Researcher: The target is the toxin component of a putative toxin-antitoxin system from Eubacteriales: MKNIHDILLEFSQEVRQLFGDKLTKIILYGSYARGEQRENSDVDIMILADIEPEEVSYYADKAFDIAYKFELRFQIEINPNIQSIKVYEKWKTAYPFFMNLKRMGLRYEPRYLRKRTCQV

The starting nanobody, numbered sequentially, is: QGQLVESGGGLVQPGGSLRLSCADAGDTISNYDMAWYRQAPGKERELVARITSDDSAMYADFVKGRFTISRDNAKSTLYLQMNSLKPEDTAMYYCARYERNVNISRTAYWGQGTRVTVSA

Backbone model:
Amino acid sequence: MKNIHDILLEFSQEVRQLFGDKLTKIILYGSYARGEQRENSDVDIMILADIEPEEVSYYADKAFDIAYKFELRFQIEINPNIQSIKVYEKWKTAYPFFMNLKRMGLRYEPRYLRKRTCQV
Amino acid sequence: QGQLVESGGGLVQPGGSLRLSCADAGDTISNYDMAWYRQAPGKERELVARITSDDSAMYADFVKGRFTISRDNAKSTLYLQMNSLKPEDTAMYYCARYERNVNISRTAYWGQGTRVTVSA
């Protein structure tokens, strides 16, 4: 009965505040993106940002703090994954995980929701 | 794989108190995010409380100030102090360890649980 899309829009707004202008994309992937989620499924979120690889741990720690607030408030587990946009763009047509993210992920932004449906 | 062991559960009357403990045999908990979950028969698992590696504590709304999560790094032990217990708190209580900054989904490592029964 909770509306996962509204929850993820709120989450995305806090993520935008964390990353500021460095935020590039927020992508839902995994079972929730495929519509195959179960009651105990994690919500898998990729956060792509214009950051150096050395900064990933710093931002990941902060993103987990945001996720924990939403987990306790809504009783859903959010699994944030932080990646440099440079790394993603370089390998998105070569690594199977990035290819699946590109093909099947649902993009979230604070002002609008954009979906990518699974083609195969 | 580390084995988390919970203890301290039991039978208690409404309004009573219990202190749950969780230790990782052969390992430390001091650098991990930790959590307490509970599950009553026939119900979904609920996140009760989390404590981050830097000791920031967060609670589900139903706790309403009755429970306190803490850790003792010298003893490598996680605690849940439960006060003003209600029949609704009857459940198996599980401690869990969570790793941050993992690109591949990792489940939390769970203990076997300790039973809490609150009844007159």
């Amino acid at each position: 009965m909770k509306n996962i899309h509204d929850i993820l829009l709120e989450f995305s707004q806090e993520v935008r505040q964390l990353f500021g202008d460095k935020l590039t994309k927020i992508i839902l992937y995994g079972s929730y993106a495929r519509g195959e989620q179960r009651e105990n499924s994690d919500v898998d979120i990729m956060i792509l940002a214009d950051i150096e690889p050395e900064e990933v741990s710093y931002y990941a720690d902060k993103a987990f703090d945001i996720a924990y607030k939403f987990e306790l408030r809504f009783q859903i587990e959010i699994n944030p994954n932080i990646q440099s946009i440079k790394v993603y763009e370089k390998w998105k047509t070569a690594y199977p995980f990035f290819m699946n993210l590109k093909r099947m992920g649902l993009r979230y932004e604070p002002r609008y929701l954009r979906k990518r449906t699974c083609q195969v | 794989q580390g084995q988390l062991v919970e203890s301290g559960g039991g039978l208690v009357q409404p309004g009573g108190s219990l202190r749950l403990s969780c230790a990782d045999a052969g390992d430390t908990i001091s650098n991990y995010d930790m959590a307490w979950y509970r599950q009553a028969p026939g119900k979904e698992r609920e996140l009760v409380a989390r404590i981050t590696s830097d000791d920031s504590a967060m609670y589900a709304d139903f706790v309403k100030g009755r429970f306190t999560i803490s850790r003792d790094n010298a003893k490598s032990t996680l605690y849940l102090q439960m006060n003003s217990l209600k029949p609704e708190d009857t459940a198996m209580y599980y401690c869990a360890r969570y790793e941050r900054n993992v690109n591949i989904s990792r489940t939390a490592y769970w203990g076997q649980g300790t039973r809490v029964t609150v009844s007159a």

Modeller: All structures and binding effects here are predicted from modelled interfaces rather than measured.

Researcher: The first step changes binder Arg50 to Asn and Ser105 to Asp. Arg50, in CDR2, rests on target Tyr68 and salt-bridges target Glu71; Ser105, in CDR3, grazes target Asn79. Does this improve, impair or maintain binding?

Modeller: It is predicted to impair it severely, so the starting design stays. No reliable bound arrangement emerges. Losing the salt bridge may contribute, but neither edit is isolated.

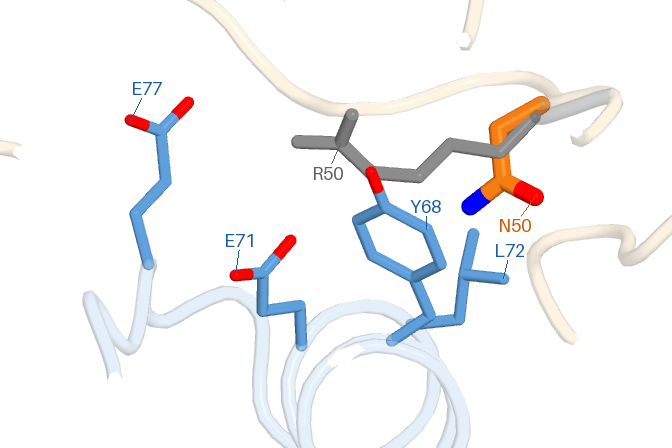
Binder Arg50 to Asn is overlaid on the earlier pose, with the old side chain gray, the new one orange, and target residues including Tyr68 and Glu71 blue. The close-ups each come from a single predicted structure, whose polar contacts are dashed; a bond that most other predictions lack is treated as absent in the text.

Researcher: Binder Asp33, in CDR1, lies against target Tyr68 and hydrogen-bonds to it, while Tyr98, in CDR3, brushes it. Can I order Asp33 to Ile with Tyr98 to Met without losing binding?

Modeller: No, predicted binding drops sharply, and both are discarded. The binder's placement becomes uncertain, possibly because isoleucine's side chain cannot make that hydrogen bond.

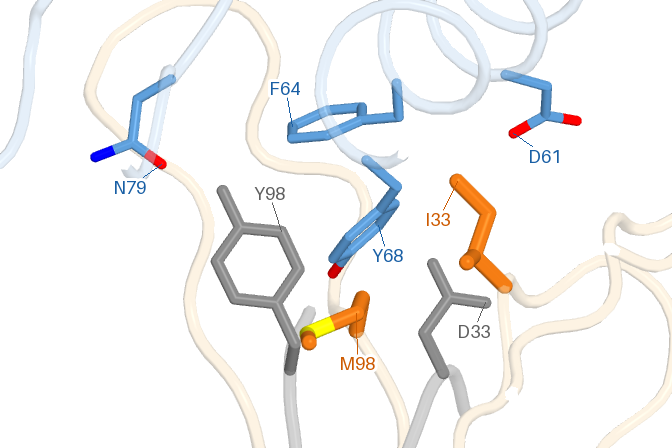
Binder Asp33 to Ile and Tyr98 to Met appear with target Phe64, Tyr68 and Asn79.

Researcher: Binder Met58, in CDR2, sits against target Tyr68 and Leu72. With Met58 to Phe, is binding predicted to drop?

Modeller: No, it's predicted to rise, and this becomes the working design. Phenylalanine keeps both contacts and adds target Lys69. Its broad, rigid ring probably covers this helix face better.

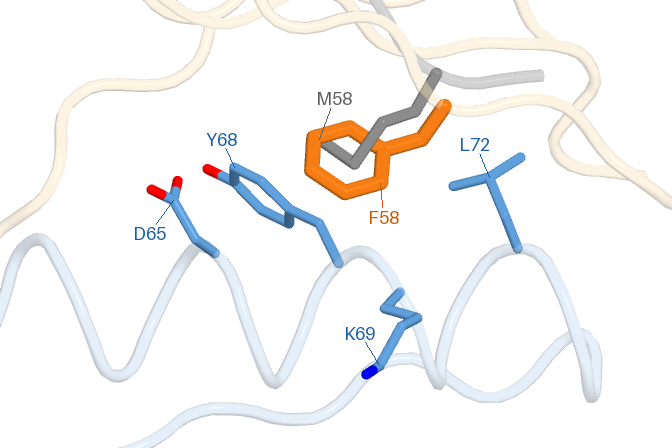
Binder Met58 to Phe appears with target Tyr68, Lys69 and Leu72.

Researcher: Take that ring on the helix and change Phe58 to Leu, along with Tyr98 to Lys, where the tyrosine leans on target Tyr68. Will this variant bind worse?

Modeller: No, about equally in the prediction, and neither edit is kept. Leucine loses target Lys69. Lysine still meets target Tyr68, adding a salt bridge to target Glu77 and a hydrogen bond to target Asn79. Gain and loss may cancel.

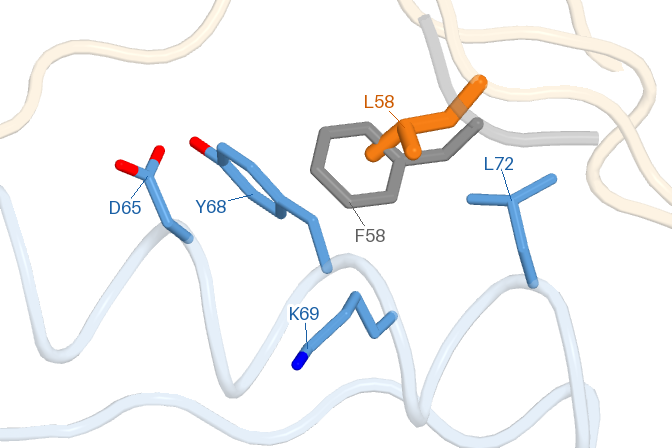
Binder Phe58 to Leu appears with target Tyr68, Lys69 and Leu72.

Researcher: Now pair Tyr98 to Lys, beside target Tyr68, with Asn103 to Tyr, where the CDR3 asparagine skims target Asn81. What is your estimate?

Modeller: Predicted binding improves, and both join the working design. Tyr103 meets target Phe97 and makes backbone hydrogen bonds with target Tyr29 and Asn81, while Lys98 makes only glancing contacts. Tyrosine's interactions may help, but the credit belongs to the pair.

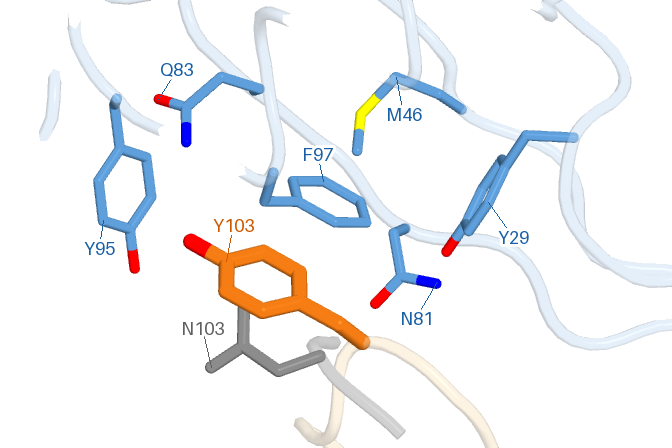
Binder Asn103 to Tyr appears with target Tyr29, Asn81 and Phe97, the old binder overlaid on the new pose.

Researcher: Binder Thr107, in CDR3, has no lasting target contact. Can I safely order Thr107 to Pro?

Modeller: No, binding is expected to fall steeply, so threonine stays. Proline has no lasting contact either, so contacts don't explain this. Its constrained backbone might distort the loop.

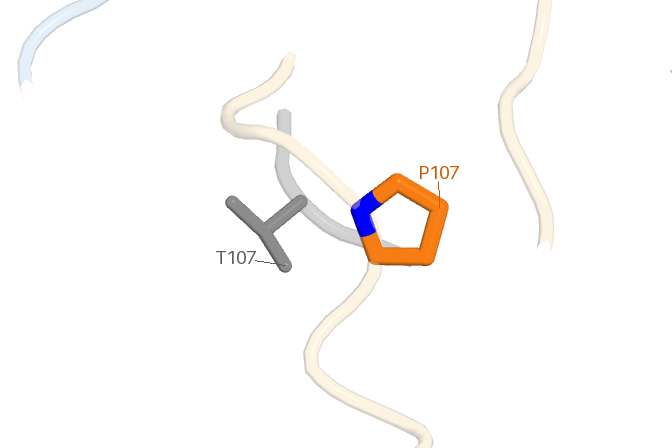
Binder Thr107 to Pro has no target residue close enough to draw.

Researcher: Binder Arg100, in CDR3, salt-bridges target Asp61 and Asp65 and lies on target Phe64. Assuming Arg100 to Phe, does binding drop?

Modeller: Yes, it's predicted to drop, and arginine stays. The ring keeps target Phe64 but loses both salt bridges, suggesting this acidic patch favors a positive charge.

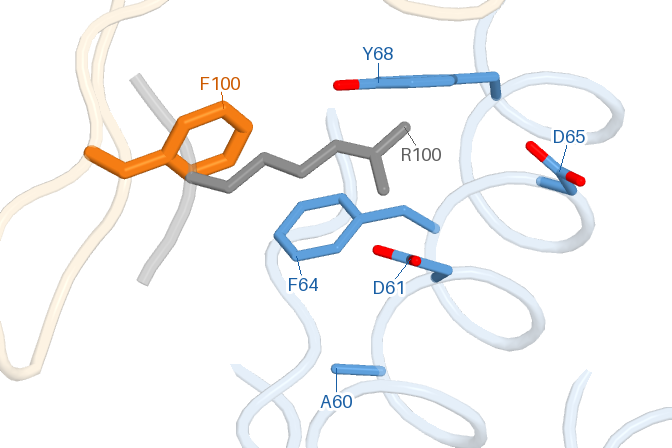
Binder Arg100 to Phe appears with target Asp61, Phe64 and Asp65.

Researcher: Binder Asp33 to Trp replaces the hydrogen-bond partner of target Tyr68. Will that bind worse?

Modeller: Yes, far worse by prediction, so aspartate stays. There is no dependable pose to inspect, but tryptophan may be too bulky to replace a short polar contact.

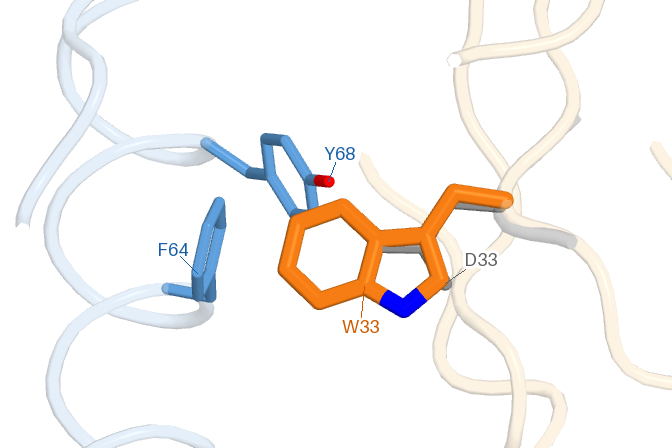
Binder Asp33 to Trp is overlaid on the earlier pose with target Phe64 and Tyr68.

Researcher: Binder Tyr103 touches target Phe97 and has backbone hydrogen bonds with target Tyr29 and Asn81. How does Tyr103 to Phe fare?

Modeller: It is predicted to maintain binding, and isn't adopted. Phenylalanine only grazes target Asn81 and Gln83, while binder Lys98 gains a hydrogen bond to target Asn79. Tyrosine's contacts seem dispensable or compensated.

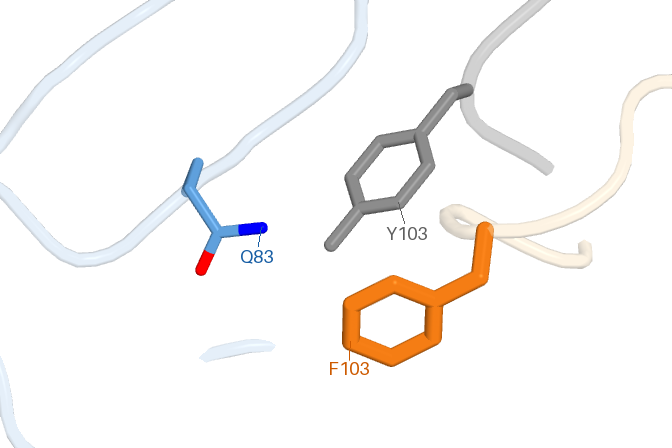
Binder Tyr103 to Phe appears with target Gln83, the old binder overlaid on the new pose.

Researcher: Binder Phe58 now covers target Asp65, Tyr68, Lys69 and Leu72; Ala108, in CDR3, has no stable contact. Can I order Phe58 to Leu with Ala108 to Thr without worry?

Modeller: No, predicted binding drops heavily, and both are rejected. The binder shifts, with Leu58 just brushing target Tyr68 and Thr108 brushing target Glu77. Framework Tyr37 switches its hydrogen bond from target Glu77 to Glu71, binder Lys98 salt-bridges target Glu77, and binder Tyr103 trades target Phe97 for Val56. Leucine was tolerated earlier, so threonine or the changed context may matter.

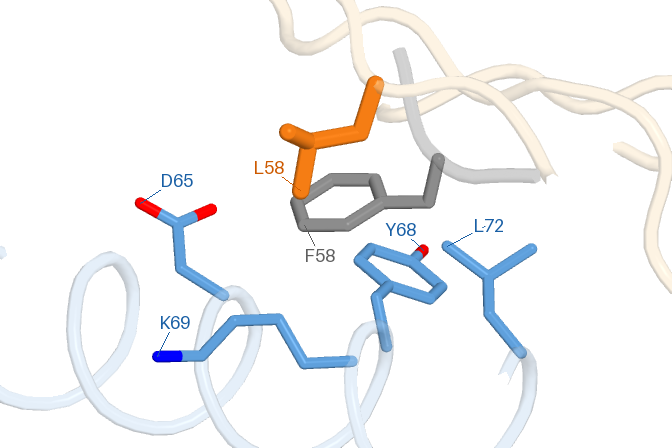
Binder Phe58 to Leu appears with target Asp65, Tyr68, Lys69 and Leu72.

Researcher: Suppose the same Phe58 to Leu comes with Ile104 to Phe, where the CDR3 isoleucine skims target Tyr29, Asp44 and Asn79. Does binding drop?

Modeller: Yes, it's predicted to drop, and neither is kept. Leu58 holds only target Tyr68 and Leu72, Phe104 finds no steady partner, and binder Tyr37 loses its bond to target Glu77. Reduced coverage may be the cost.

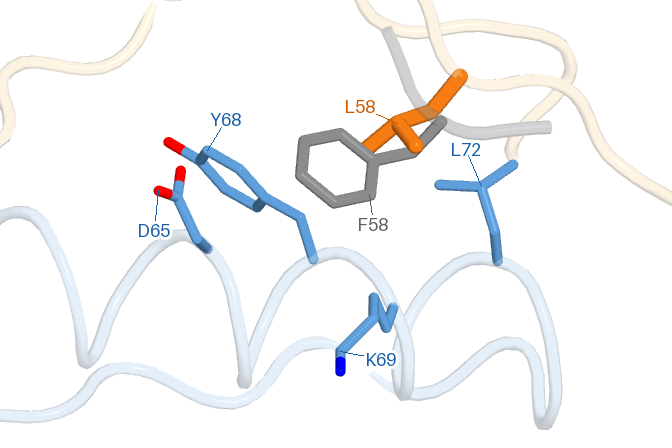
Binder Phe58 to Leu is drawn beside target Asp65, Tyr68, Lys69 and Leu72.

Researcher: Binder Asp33 and Arg50 both contact target Tyr68, and the arginine pairs with target Glu71. Will Asp33 to Tyr with Arg50 to Leu bind worse?

Modeller: Yes, modelled binding is worse, so the working design stands. Both still touch target Tyr68, but Tyr33 now meets and hydrogen-bonds target Asp65, and the salt bridge disappears. The pose shifts, taking binder Thr52 off target Tyr68 as binder Glu99 gains a backbone hydrogen bond there. The new bonds apparently don't replace the old.

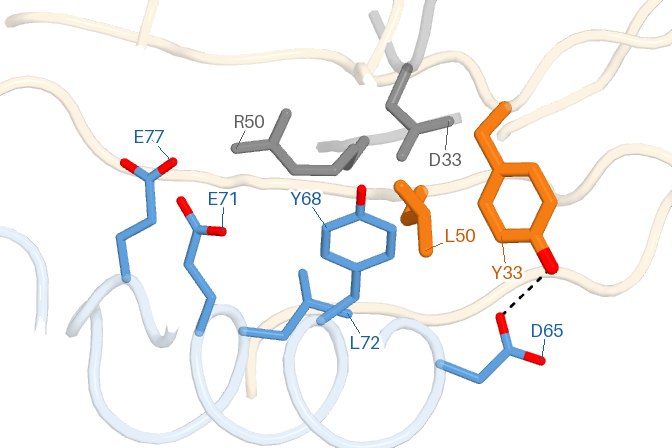
Binder Arg50 to Leu and Asp33 to Tyr appear with target Asp65, Tyr68 and Glu71.

Researcher: Binder Tyr59, in CDR2, grazes target Leu72, and binder Arg100 pairs with target Asp61 and Asp65. Estimate the effect of Tyr59 to Ala with Arg100 to Phe.

Modeller: It is expected to impair binding, and both are dropped. Ala59 keeps the light contact, while Phe100 retains only target Phe64. Arg100 to Phe hurts alone, so the lost charge probably accounts for this.

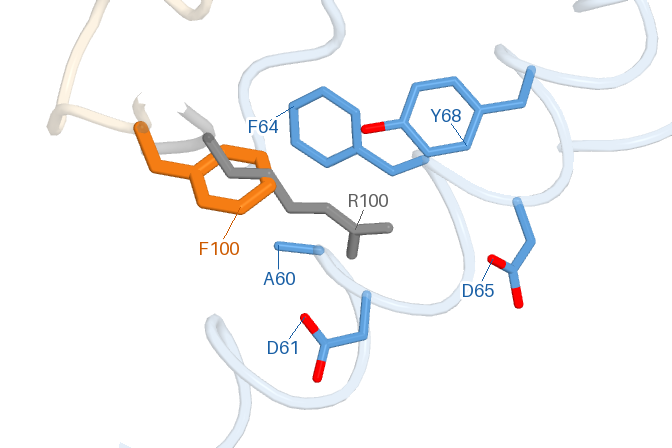
Binder Arg100 to Phe is drawn beside target Asp61, Phe64 and Asp65.

Researcher: Can I safely order Phe58 to Lys with Tyr103 to Ile, replacing the binder's rings on the target's Tyr68 helix and Phe97?

Modeller: No, computed binding falls sharply, and neither is kept. Lys58 touches only target Leu72, perhaps repelled by target Lys69. Ile103 keeps target Phe97 and the backbone bond with target Tyr29, but loses target Asn81.

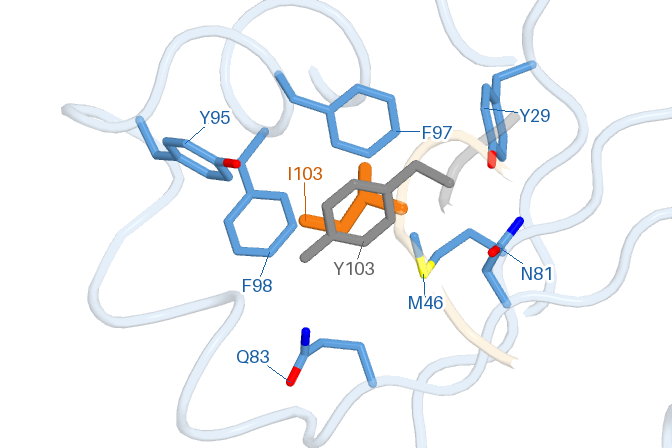
Binder Tyr103 to Ile appears with target Tyr29, Asn81 and Phe97.

Researcher: Assume Tyr103 to Ile alone, where tyrosine meets target Tyr29, Asn81 and Phe97. Does binding drop?

Modeller: No, it's predicted to stay level, and tyrosine remains. Isoleucine makes the same contacts as in the previous step, which points to Lys58 as the cause of that loss.

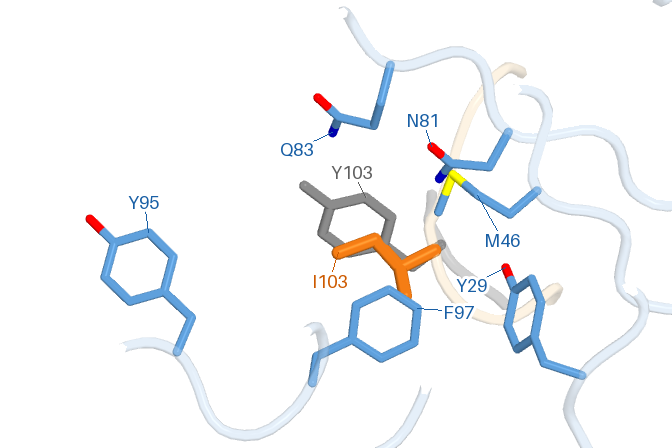
Binder Tyr103 to Ile is drawn beside target Tyr29, Asn81 and Phe97.

Researcher: Binder Asp55, in CDR2, has no lasting contact; binder Ser105 hydrogen-bonds target Asp42 and rests on target Asn79. Will Asp55 to Gly with Ser105 to Lys bind worse?

Modeller: No, predicted binding is better, and both enter the working design. Neither new residue steadily touches the target, but binder Lys98 gains a salt bridge to target Glu77 and a hydrogen bond to target Asn79. The benefit may be indirect, through loop shape or a more positive charge.

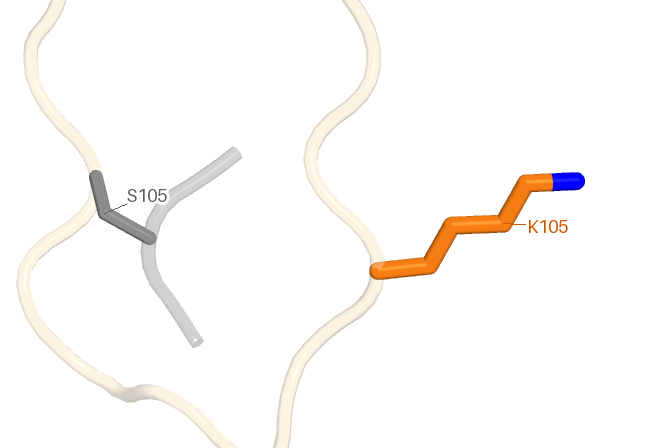
Binder Ser105 to Lys appears with the old binder overlaid on the new pose and no target residue close enough to draw.

Researcher: In CDR3, Val102 sits against target Asn81 and Tyr103 against target Phe97. What do you expect from Val102 to Ala with Tyr103 to Arg?

Modeller: Predicted binding holds steady, and neither is adopted. Alanine keeps its contact, while arginine only brushes target Gln83 and Phe97, suggesting a tolerant stretch of loop.

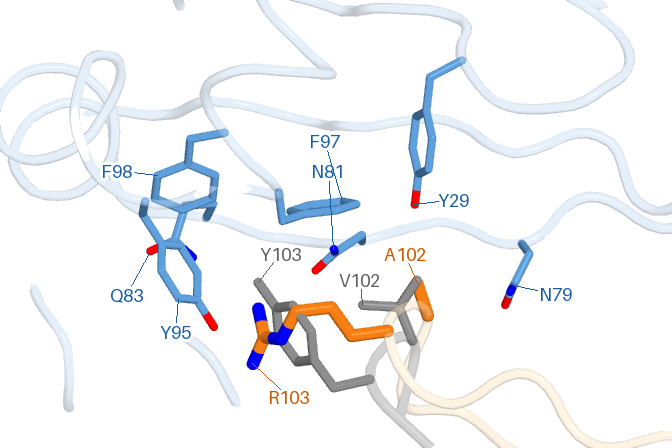
Binder Tyr103 to Arg and Val102 to Ala appear with target Asn81, Gln83 and Phe97.

Researcher: Which design is best overall?

Modeller: The one carrying Asp55 to Gly, Met58 to Phe, Tyr98 to Lys, Asn103 to Tyr and Ser105 to Lys. It has a confidently modelled interface and is predicted to bind far better than the start: QGQLVESGGGLVQPGGSLRLSCADAGDTISNYDMAWYRQAPGKERELVARITSDGSAFYADFVKGRFTISRDNAKSTLYLQMNSLKPEDTAMYYCARKERNVYIKRTAYWGQGTRVTVSA

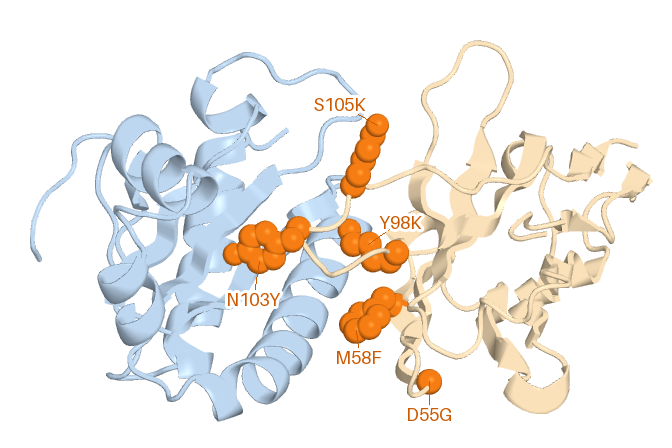
The final complex shows the target in pale blue and the binder in pale orange, with changed side chains as orange spheres.

Researcher: What does this target want from a binder?

Modeller: The predictions favor surrounding target Tyr68 with a short hydrogen-bonding side chain at binder position 33, an aromatic ring at 58, and Arg50 and Thr52. They favor positive charges facing the target's acids: binder Arg50 at Glu71, Lys98 at Glu77 and Arg100 at Asp61. The framework also takes part, with Leu47 against target Glu71 and Leu72 and Tyr37 bonded to target Glu77, though neither was varied.

Binder position 103 tolerates varied side chains, and Gly55 with Lys105 is favored as a pair. The predictions argue against Phe100, Lys58, Trp33 and Pro107. Every variant replacing binder Asp33 or Arg50 also fares worse, though most carry a second edit.